Engineer: The target is a bacterial DUF433 domain-containing protein.

Target sequence: MKPKEIDYLHITVDKNICGGRPIIKGTRTSVANIAGYYLMGLTPEEIQRELPHLNLSQVFDALAFYLDHRETIDREIEQDREEVVSIEFPAGKY

Starting antibody Fv, numbered sequentially along its heavy (HC) and light (LC) chains: VH: QVQLVQSGAEVKKPGASVKVSCKAFGYTFTKYNIHWVRQAPGQGLEWVGWINTDNGDTNYAQKFQGRVTMTRDTSISTAYMELSRLRSDDTAVYYCAREHQYRPLFDIWGQGTMVTVSS VL: DIQMTQSPSSVSASVGDRVTIACRASESSNQPLNWYQQRPGKAPQLLIYAYNKRASGVPSRFSGSGSGTDFTLTINSLQPEDFATYYCQQLGGYTATFGGGTKLEIK

Co-folded model of the target and the binder:
Amino acid sequence: MKPKEIDYLHITVDKNICGGRPIIKGTRTSVANIAGYYLMGLTPEEIQRELPHLNLSQVFDALAFYLDHRETIDREIEQDREEVVSIEFPAGKY
Amino acid sequence: QVQLVQSGAEVKKPGASVKVSCKAFGYTFTKYNIHWVRQAPGQGLEWVGWINTDNGDTNYAQKFQGRVTMTRDTSISTAYMELSRLRSDDTAVYYCAREHQYRPLFDIWGQGTMVTVSS
Amino acid sequence: DIQMTQSPSSVSASVGDRVTIACRASESSNQPLNWYQQRPGKAPQLLIYAYNKRASGVPSRFSGSGSGTDFTLTINSLQPEDFATYYCQQLGGYTATFGGGTKLEIK
Repeated sequence: MKPKEIDYLHITVDKNICGGRPIIKGTRTSVANIAGYYLMGLTPEEIQRELPHLNLSQVFDALAFYLDHRETIDREIEQDREEVVSIEFPAGKY
Repeated sequence: QVQLVQSGAEVKKPGASVKVSCKAFGYTFTKYNIHWVRQAPGQGLEWVGWINTDNGDTNYAQKFQGRVTMTRDTSISTAYMELSRLRSDDTAVYYCAREHQYRPLFDIWGQGTMVTVSS
Repeated sequence: DIQMTQSPSSVSASVGDRVTIACRASESSNQPLNWYQQRPGKAPQLLIYAYNKRASGVPSRFSGSGSGTDFTLTINSLQPEDFATYYCQQLGGYTATFGGGTKLEIK
């Protein structure tokens, strides 16, 4: 009998949310957001305190997913550093 | 140049329907959800619903369920909102807004379409 | 659905003043909080996203803070162009919610 494959309990993709990035089920909190805190040096417990809508098992699940998919999530983290441009606030116009 | 351009003002009688268009310029239309937000004169912003422009999925605020239909035509990069069985309290400016591709925010707004419902 | 309550509903202030606008969510949200500015006769535009990040080109006199259920927008050294209505907003799950707005008027 071959071992059963078990997916990440708290991680999903929804094409309608965050452009299909991996998220915590039922939220718009992405794995990239959680992994970003981890790369800043926060422990999973400290991350949970910063994101109080999550429980600790969700944080650990996201970090495990990140470590299994580093290249893809690292690109998303880098994209998250980009400023959002407001079309009606161009520099020096108002 | 990235922008959303909406159809012109409408005057309607109670019981009629109105269909407002929102045409996208300067970006790939199917990569971004479009939301509709209305604002009655002197009032705040009220969310109506959204459409995923790629697959056509929609979600409407409960208040508008059964009266609103959101569609899109990807060949002309245009989203539509149709509101039926109009009442005088549907008088408002109707905005379309683009949801950022991966952030939960509206980064581009149309200029608004005034819909006036009167006898 | 989460309810968003803004206070005050309006405020009168002078150029150069510091103004603080509050937004309270009915419960702790799964989503970042955003602020929009709407000048009279114009569409809203993004001002602050993810609690405290300014959209590109937004002057540094605008700052956001808060977490959980309590959030603030602060405008330091008010300028004539800042007289507008400000809305907090969250986009959560499949719905969006706006606060009721705060109208900032010249004294």

Analyst: Every structure and binding outcome here is computed, and none is measured.

Engineer: In the first trial, how would leucine in place of LC Gly93 change the interaction with the target?

Analyst: It is predicted to strengthen it, and this design becomes the parent for subsequent comparisons. Glycine offers only a backbone hydrogen bond to target Arg28. Leucine keeps that bond and rests against target Ile17, Gly26 and Thr27. Covering this patch with a nonpolar side chain probably helps, though the pose also shifts, changing contacts elsewhere.

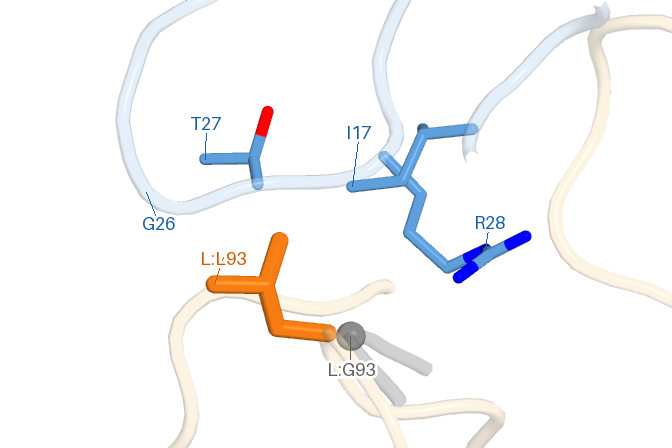
Leucine (orange) in place of LC Gly93 (gray), with target Ile17, Gly26, Thr27 and Arg28 in blue. In every panel, a dashed line is a polar contact in that particular model; a bond that most other predictions lack is treated as absent in the text.

Engineer: Predict the effect of alanine in place of LC Ser56 on complex formation.

Analyst: It is predicted to be unaffected, so the parent stays. Side-chain contact moves from target Ser86 to Ile87 and Glu88. The backbone-to-backbone hydrogen bond with target Ile87, which needs no serine hydroxyl, survives.

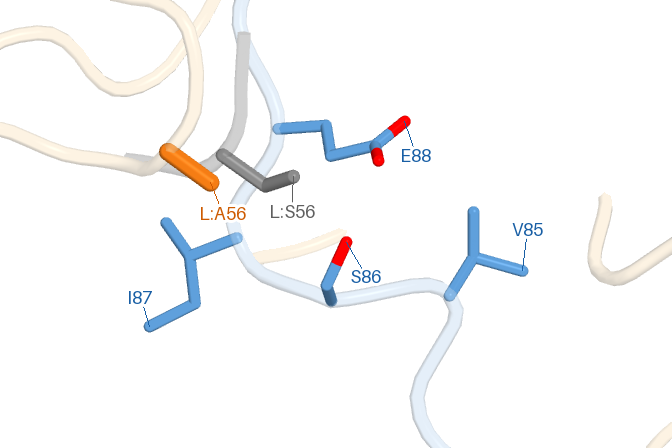
Alanine in place of LC Ser56, beside target Ser86, Ile87 and Glu88.

Engineer: Help me understand how valine in place of LC Ser56 affects recognition.

Analyst: Predicted recognition is essentially the same, and serine stays. Valine likewise lies against target Ser86 and bonds to the Ile87 backbone, suggesting that the main chain matters most here.

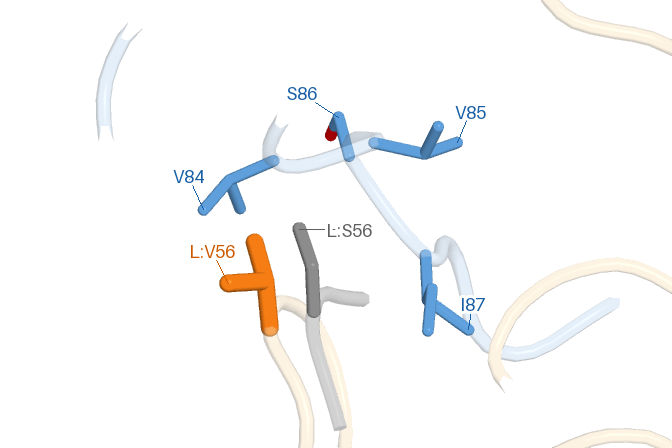
Valine in place of LC Ser56, along target Val84 to Ile87.

Engineer: Threonine in place of LC Leu91: good or bad for binding?

Analyst: Neither. Modelled binding holds steady, and the parent is unchanged. Leucine leans on target Arg28, whereas the shorter threonine hardly reaches it, so that contact seems to contribute little.

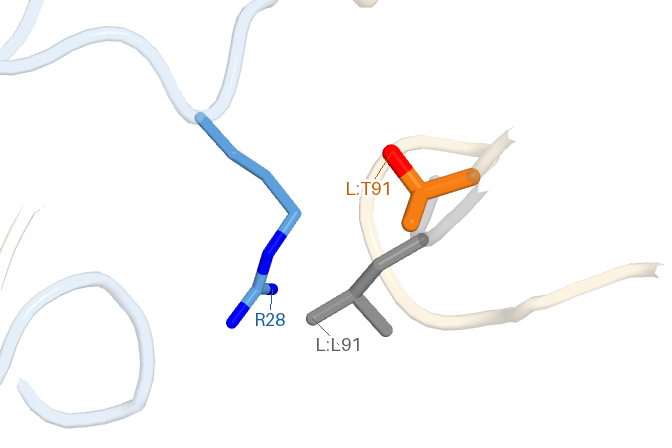
Threonine in place of LC Leu91, near target Arg28.

Engineer: How would phenylalanine in place of HC Asn52 change the interaction?

Analyst: It is expected to weaken it, so asparagine stays. Asparagine hydrogen-bonds to target Asn16 and the Lys15 backbone. The ring touches both residues but cannot make those bonds, and the pose shifts. This spot appears to prefer a small polar partner.

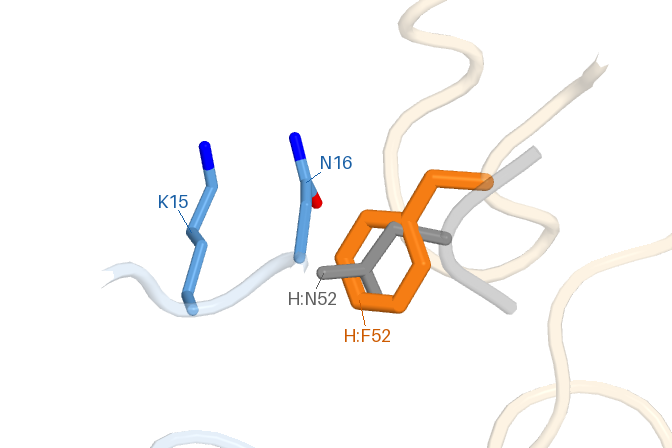
Phenylalanine in place of HC Asn52, with target Lys15 and Asn16.

Engineer: What does valine in place of HC Tyr102 do to complex formation?

Analyst: No real change is predicted, and the parent stands. Tyrosine contacts target Cys18, Arg21 and Asp80, while valine retains only Asp80. HC His100 gains contact with target Ile87, which may compensate.

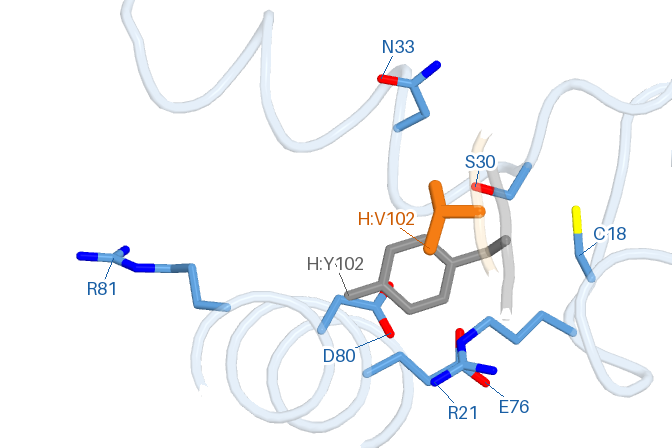
Valine in place of HC Tyr102, near target Cys18, Arg21 and Asp80.

Engineer: How is recognition affected by alanine in place of HC Arg103?

Analyst: Predicted recognition improves, making this the new parent. Arginine only grazes target Asn33, and alanine only grazes Asn33 and Arg28, so local contacts explain little. Elsewhere, HC Tyr27 and Thr28 engage target Glu83, and HC Lys31 forms a salt bridge with target Asp80. Removing a long, underused side chain may let that neighbouring loop settle against the target.

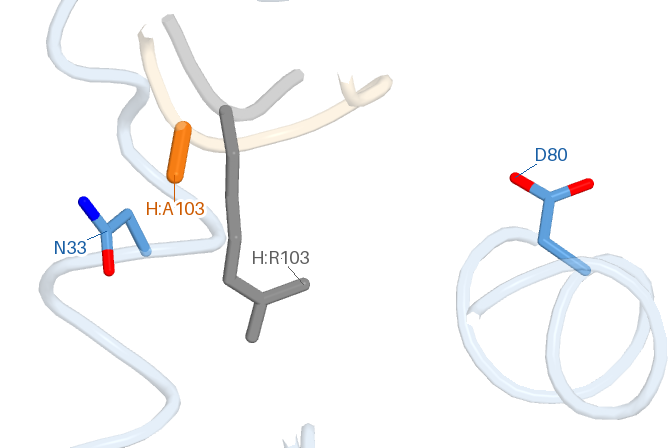
Alanine in place of HC Arg103, with target Asn33 and Asp80.

Engineer: Arginine in place of HC Glu99: good idea or bad?

Analyst: Predicted binding drops sharply, so glutamate stays. It forms a salt bridge with target Arg28, and arginine would presumably set two positive charges against each other. The variant cannot be placed reliably on the target, so its contacts are unknown.

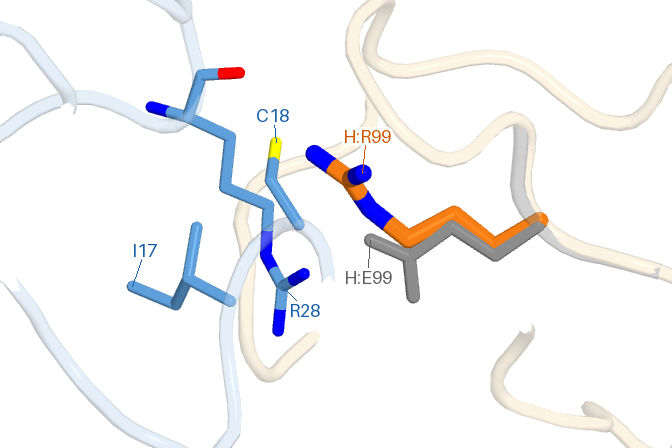
Arginine in place of HC Glu99, overlaid on the parent's pose near target Ile17, Cys18 and Arg28.

Engineer: How would tryptophan in place of LC Ala55 alter the interaction?

Analyst: The prediction leaves it about the same, and alanine stays. Alanine just brushes target Ser86, while tryptophan reaches Val85 and Ile87. However, LC Ser56 loses its hydrogen bonds to target Ser86, and HC Ile108 leaves target Val85. The gains and losses may cancel.

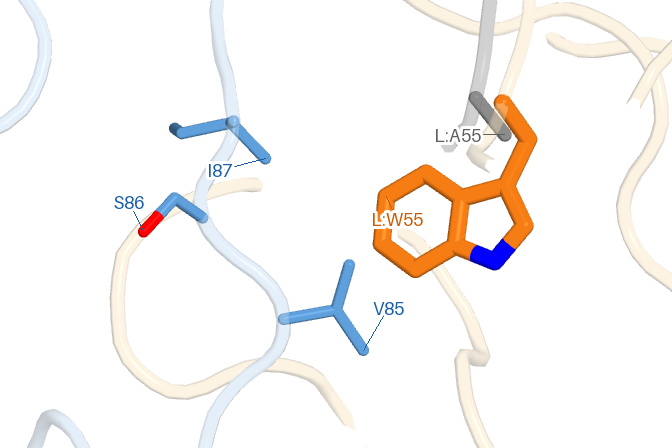
Tryptophan in place of LC Ala55, beside target Val85, Ser86 and Ile87.

Engineer: Predict how glutamine in place of HC Glu99 affects complex formation.

Analyst: It is predicted to be disfavoured, so the parent stays. The salt bridge to target Arg28 becomes a hydrogen bond from a neutral amide. Glutamine is nearly the same size as glutamate, so this trial and the arginine substitution both point to the negative charge as what matters.

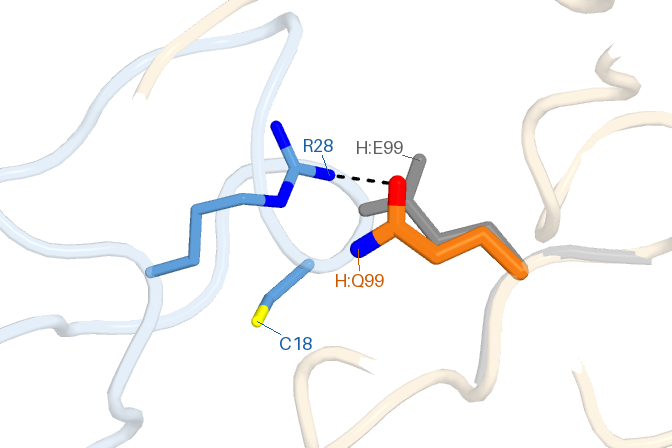
Glutamine in place of HC Glu99, with target Cys18 and Arg28.

Engineer: What happens to recognition with serine in place of HC His100?

Analyst: It is predicted to improve, and serine is carried forward. Histidine sits against target Val84 and Ile87, while serine scarcely meets Ile87, so the benefit probably arises elsewhere. HC Lys31 gains a salt bridge to target Glu83, and HC Gln101 meets target Cys18. HC Tyr102 leaves target Arg21, Ile77 and Asp80 and picks up Asn33. A smaller residue may allow the loop to rearrange.

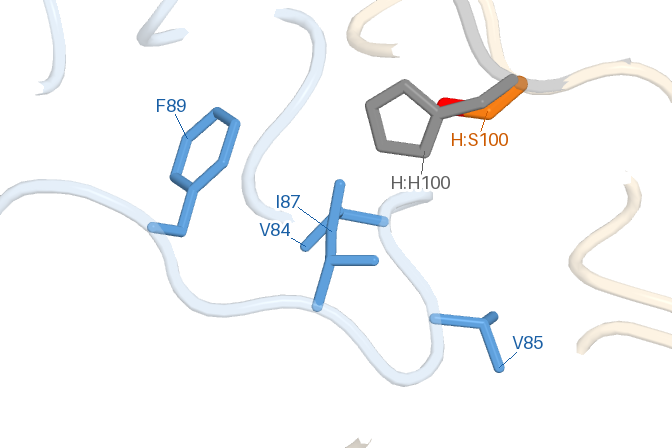
Serine in place of HC His100, near target Val84, Val85, Ile87 and Phe89.

Engineer: Phenylalanine in place of LC Tyr49: good or bad for binding?

Analyst: Computed binding drops, and tyrosine stays. Both rings at this framework position lie on target Ile87, but only tyrosine has a hydroxyl to bond with the target's Glu88 backbone. That loss may contribute, alongside others such as the bridge from HC Lys31 to target Asp80.

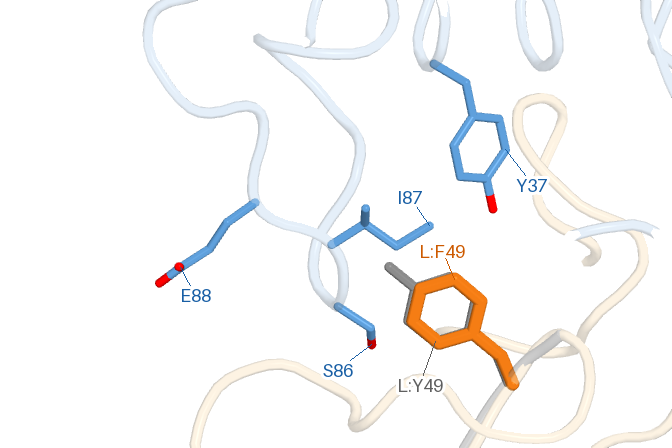
Phenylalanine in place of LC Tyr49, with target Ile87 and Glu88.

Engineer: How would arginine in place of LC Lys53 change the interaction?

Analyst: Little change is expected, so lysine stays. Arginine keeps the contact with target Tyr37 but loses the salt bridge to Glu50, perhaps offset by new packing such as LC Tyr51 on target His53. The LC Tyr49 hydrogen bond and the HC Lys31 bridge to target Asp80 disappear here too, so losing them is not always costly.

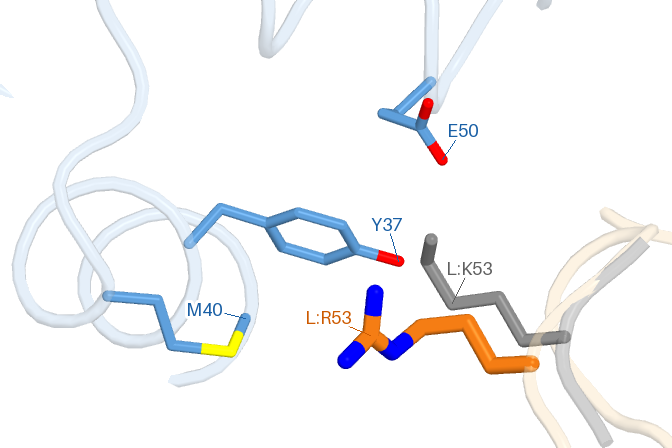
Arginine in place of LC Lys53, near target Tyr37, Met40 and Glu50.

Engineer: What is the forecast for complex formation with tryptophan in place of LC Tyr49?

Analyst: It is predicted to be disfavoured, and the parent stands. Tryptophan still covers target Ile87 but misses the bond to the Glu88 backbone. Neither replacement ring matches tyrosine, suggesting that its shape and hydroxyl together suit this site.

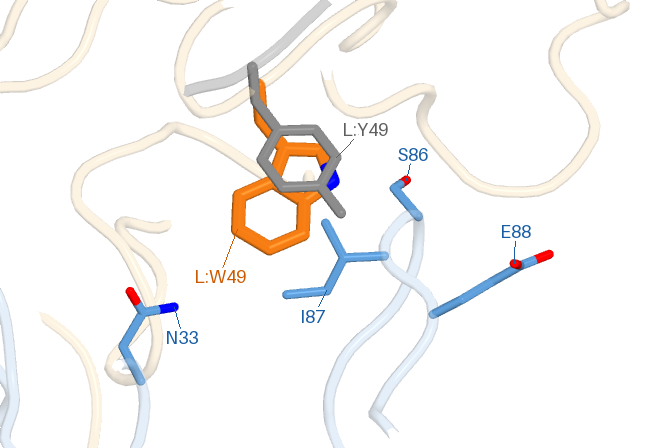
Tryptophan in place of LC Tyr49, beside target Ser86, Ile87 and Glu88.

Engineer: Help me understand what leucine in place of LC Gly92 does to recognition.

Analyst: Modelled recognition looks much the same, so glycine stays. Both residues only skim target Arg28, so the added side chain seems to find nothing to cover. The pose shifts and trades HC contacts without an evident net gain.

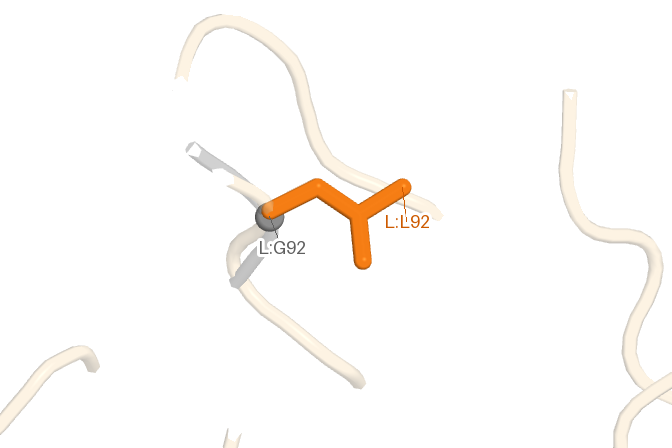
Leucine in place of LC Gly92, with no target residue near enough to draw.

Engineer: Proline in place of HC Tyr102: good idea or bad?

Analyst: Neither, really. Predicted affinity holds, and tyrosine stays. Proline preserves the backbone hydrogen bond to target Ser30 and contacts with Ala32, Asn33 and Phe89, while exchanging Ile87 for Asp80. As with valine earlier, the aromatic ring appears dispensable.

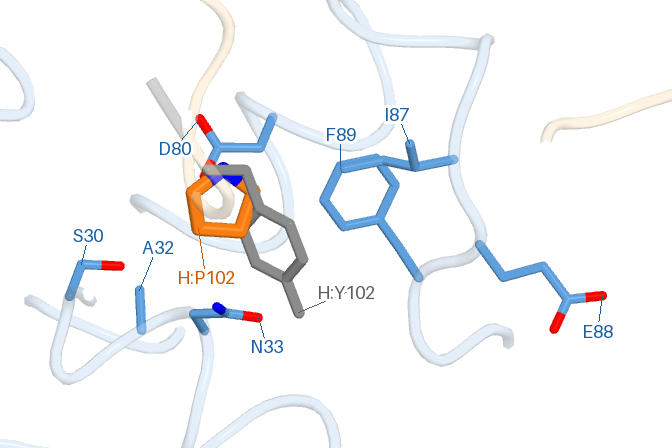
Proline in place of HC Tyr102, among target Ser30, Ala32, Asn33, Asp80 and Phe89.

Engineer: How would glycine in place of LC Leu93 change the interaction?

Analyst: It is predicted to weaken it, so leucine stays. The backbone bond to target Arg28 persists, but the packing against Ile17, Gly26 and Thr27 vanishes. This reversal of the first trial suggests that the side chain still contributes in the current parent.

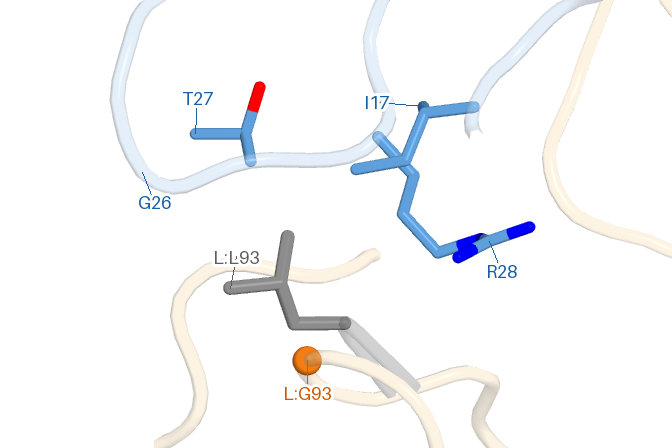
Glycine in place of LC Leu93, with target Ile17, Gly26, Thr27 and Arg28.

Engineer: Which design comes out best overall?

Analyst: The one with leucine in place of LC Gly93, alanine in place of HC Arg103 and serine in place of HC His100. It is predicted to bind far better than the starting design, with moderate confidence in the modelled interface.

Final sequence: VH: QVQLVQSGAEVKKPGASVKVSCKAFGYTFTKYNIHWVRQAPGQGLEWVGWINTDNGDTNYAQKFQGRVTMTRDTSISTAYMELSRLRSDDTAVYYCARESQYAPLFDIWGQGTMVTVSS VL: DIQMTQSPSSVSASVGDRVTIACRASESSNQPLNWYQQRPGKAPQLLIYAYNKRASGVPSRFSGSGSGTDFTLTINSLQPEDFATYYCQQLGLYTATFGGGTKLEIK

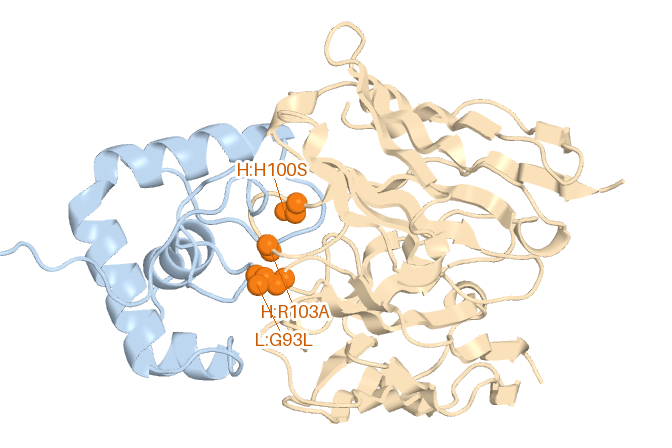
The final complex, with the target pale blue, the binder pale orange and the substituted side chains as orange spheres.

Engineer: What does this target want from a binder?

Analyst: The predictions favour a negative charge at HC 99 facing target Arg28, and a nonpolar side chain such as leucine at LC 93 over target Ile17, Gly26 and Thr27. They also favour asparagine at HC 52 for hydrogen bonds to target Lys15 and Asn16, and tyrosine at LC 49 against target Ile87 and Glu88. Small residues suit HC 100 and 103, apparently by helping the loop around HC Lys31 reach target Asp80 and Glu83.

HC 102 and LC 53, 55, 56, 91 and 92 tolerate the substitutions tried, without gain. The predictions argue against neutralising or, especially, reversing the charge at HC 99, putting a nonpolar ring at HC 52, swapping LC Tyr49 for phenylalanine or tryptophan, and removing the side chain at LC 93.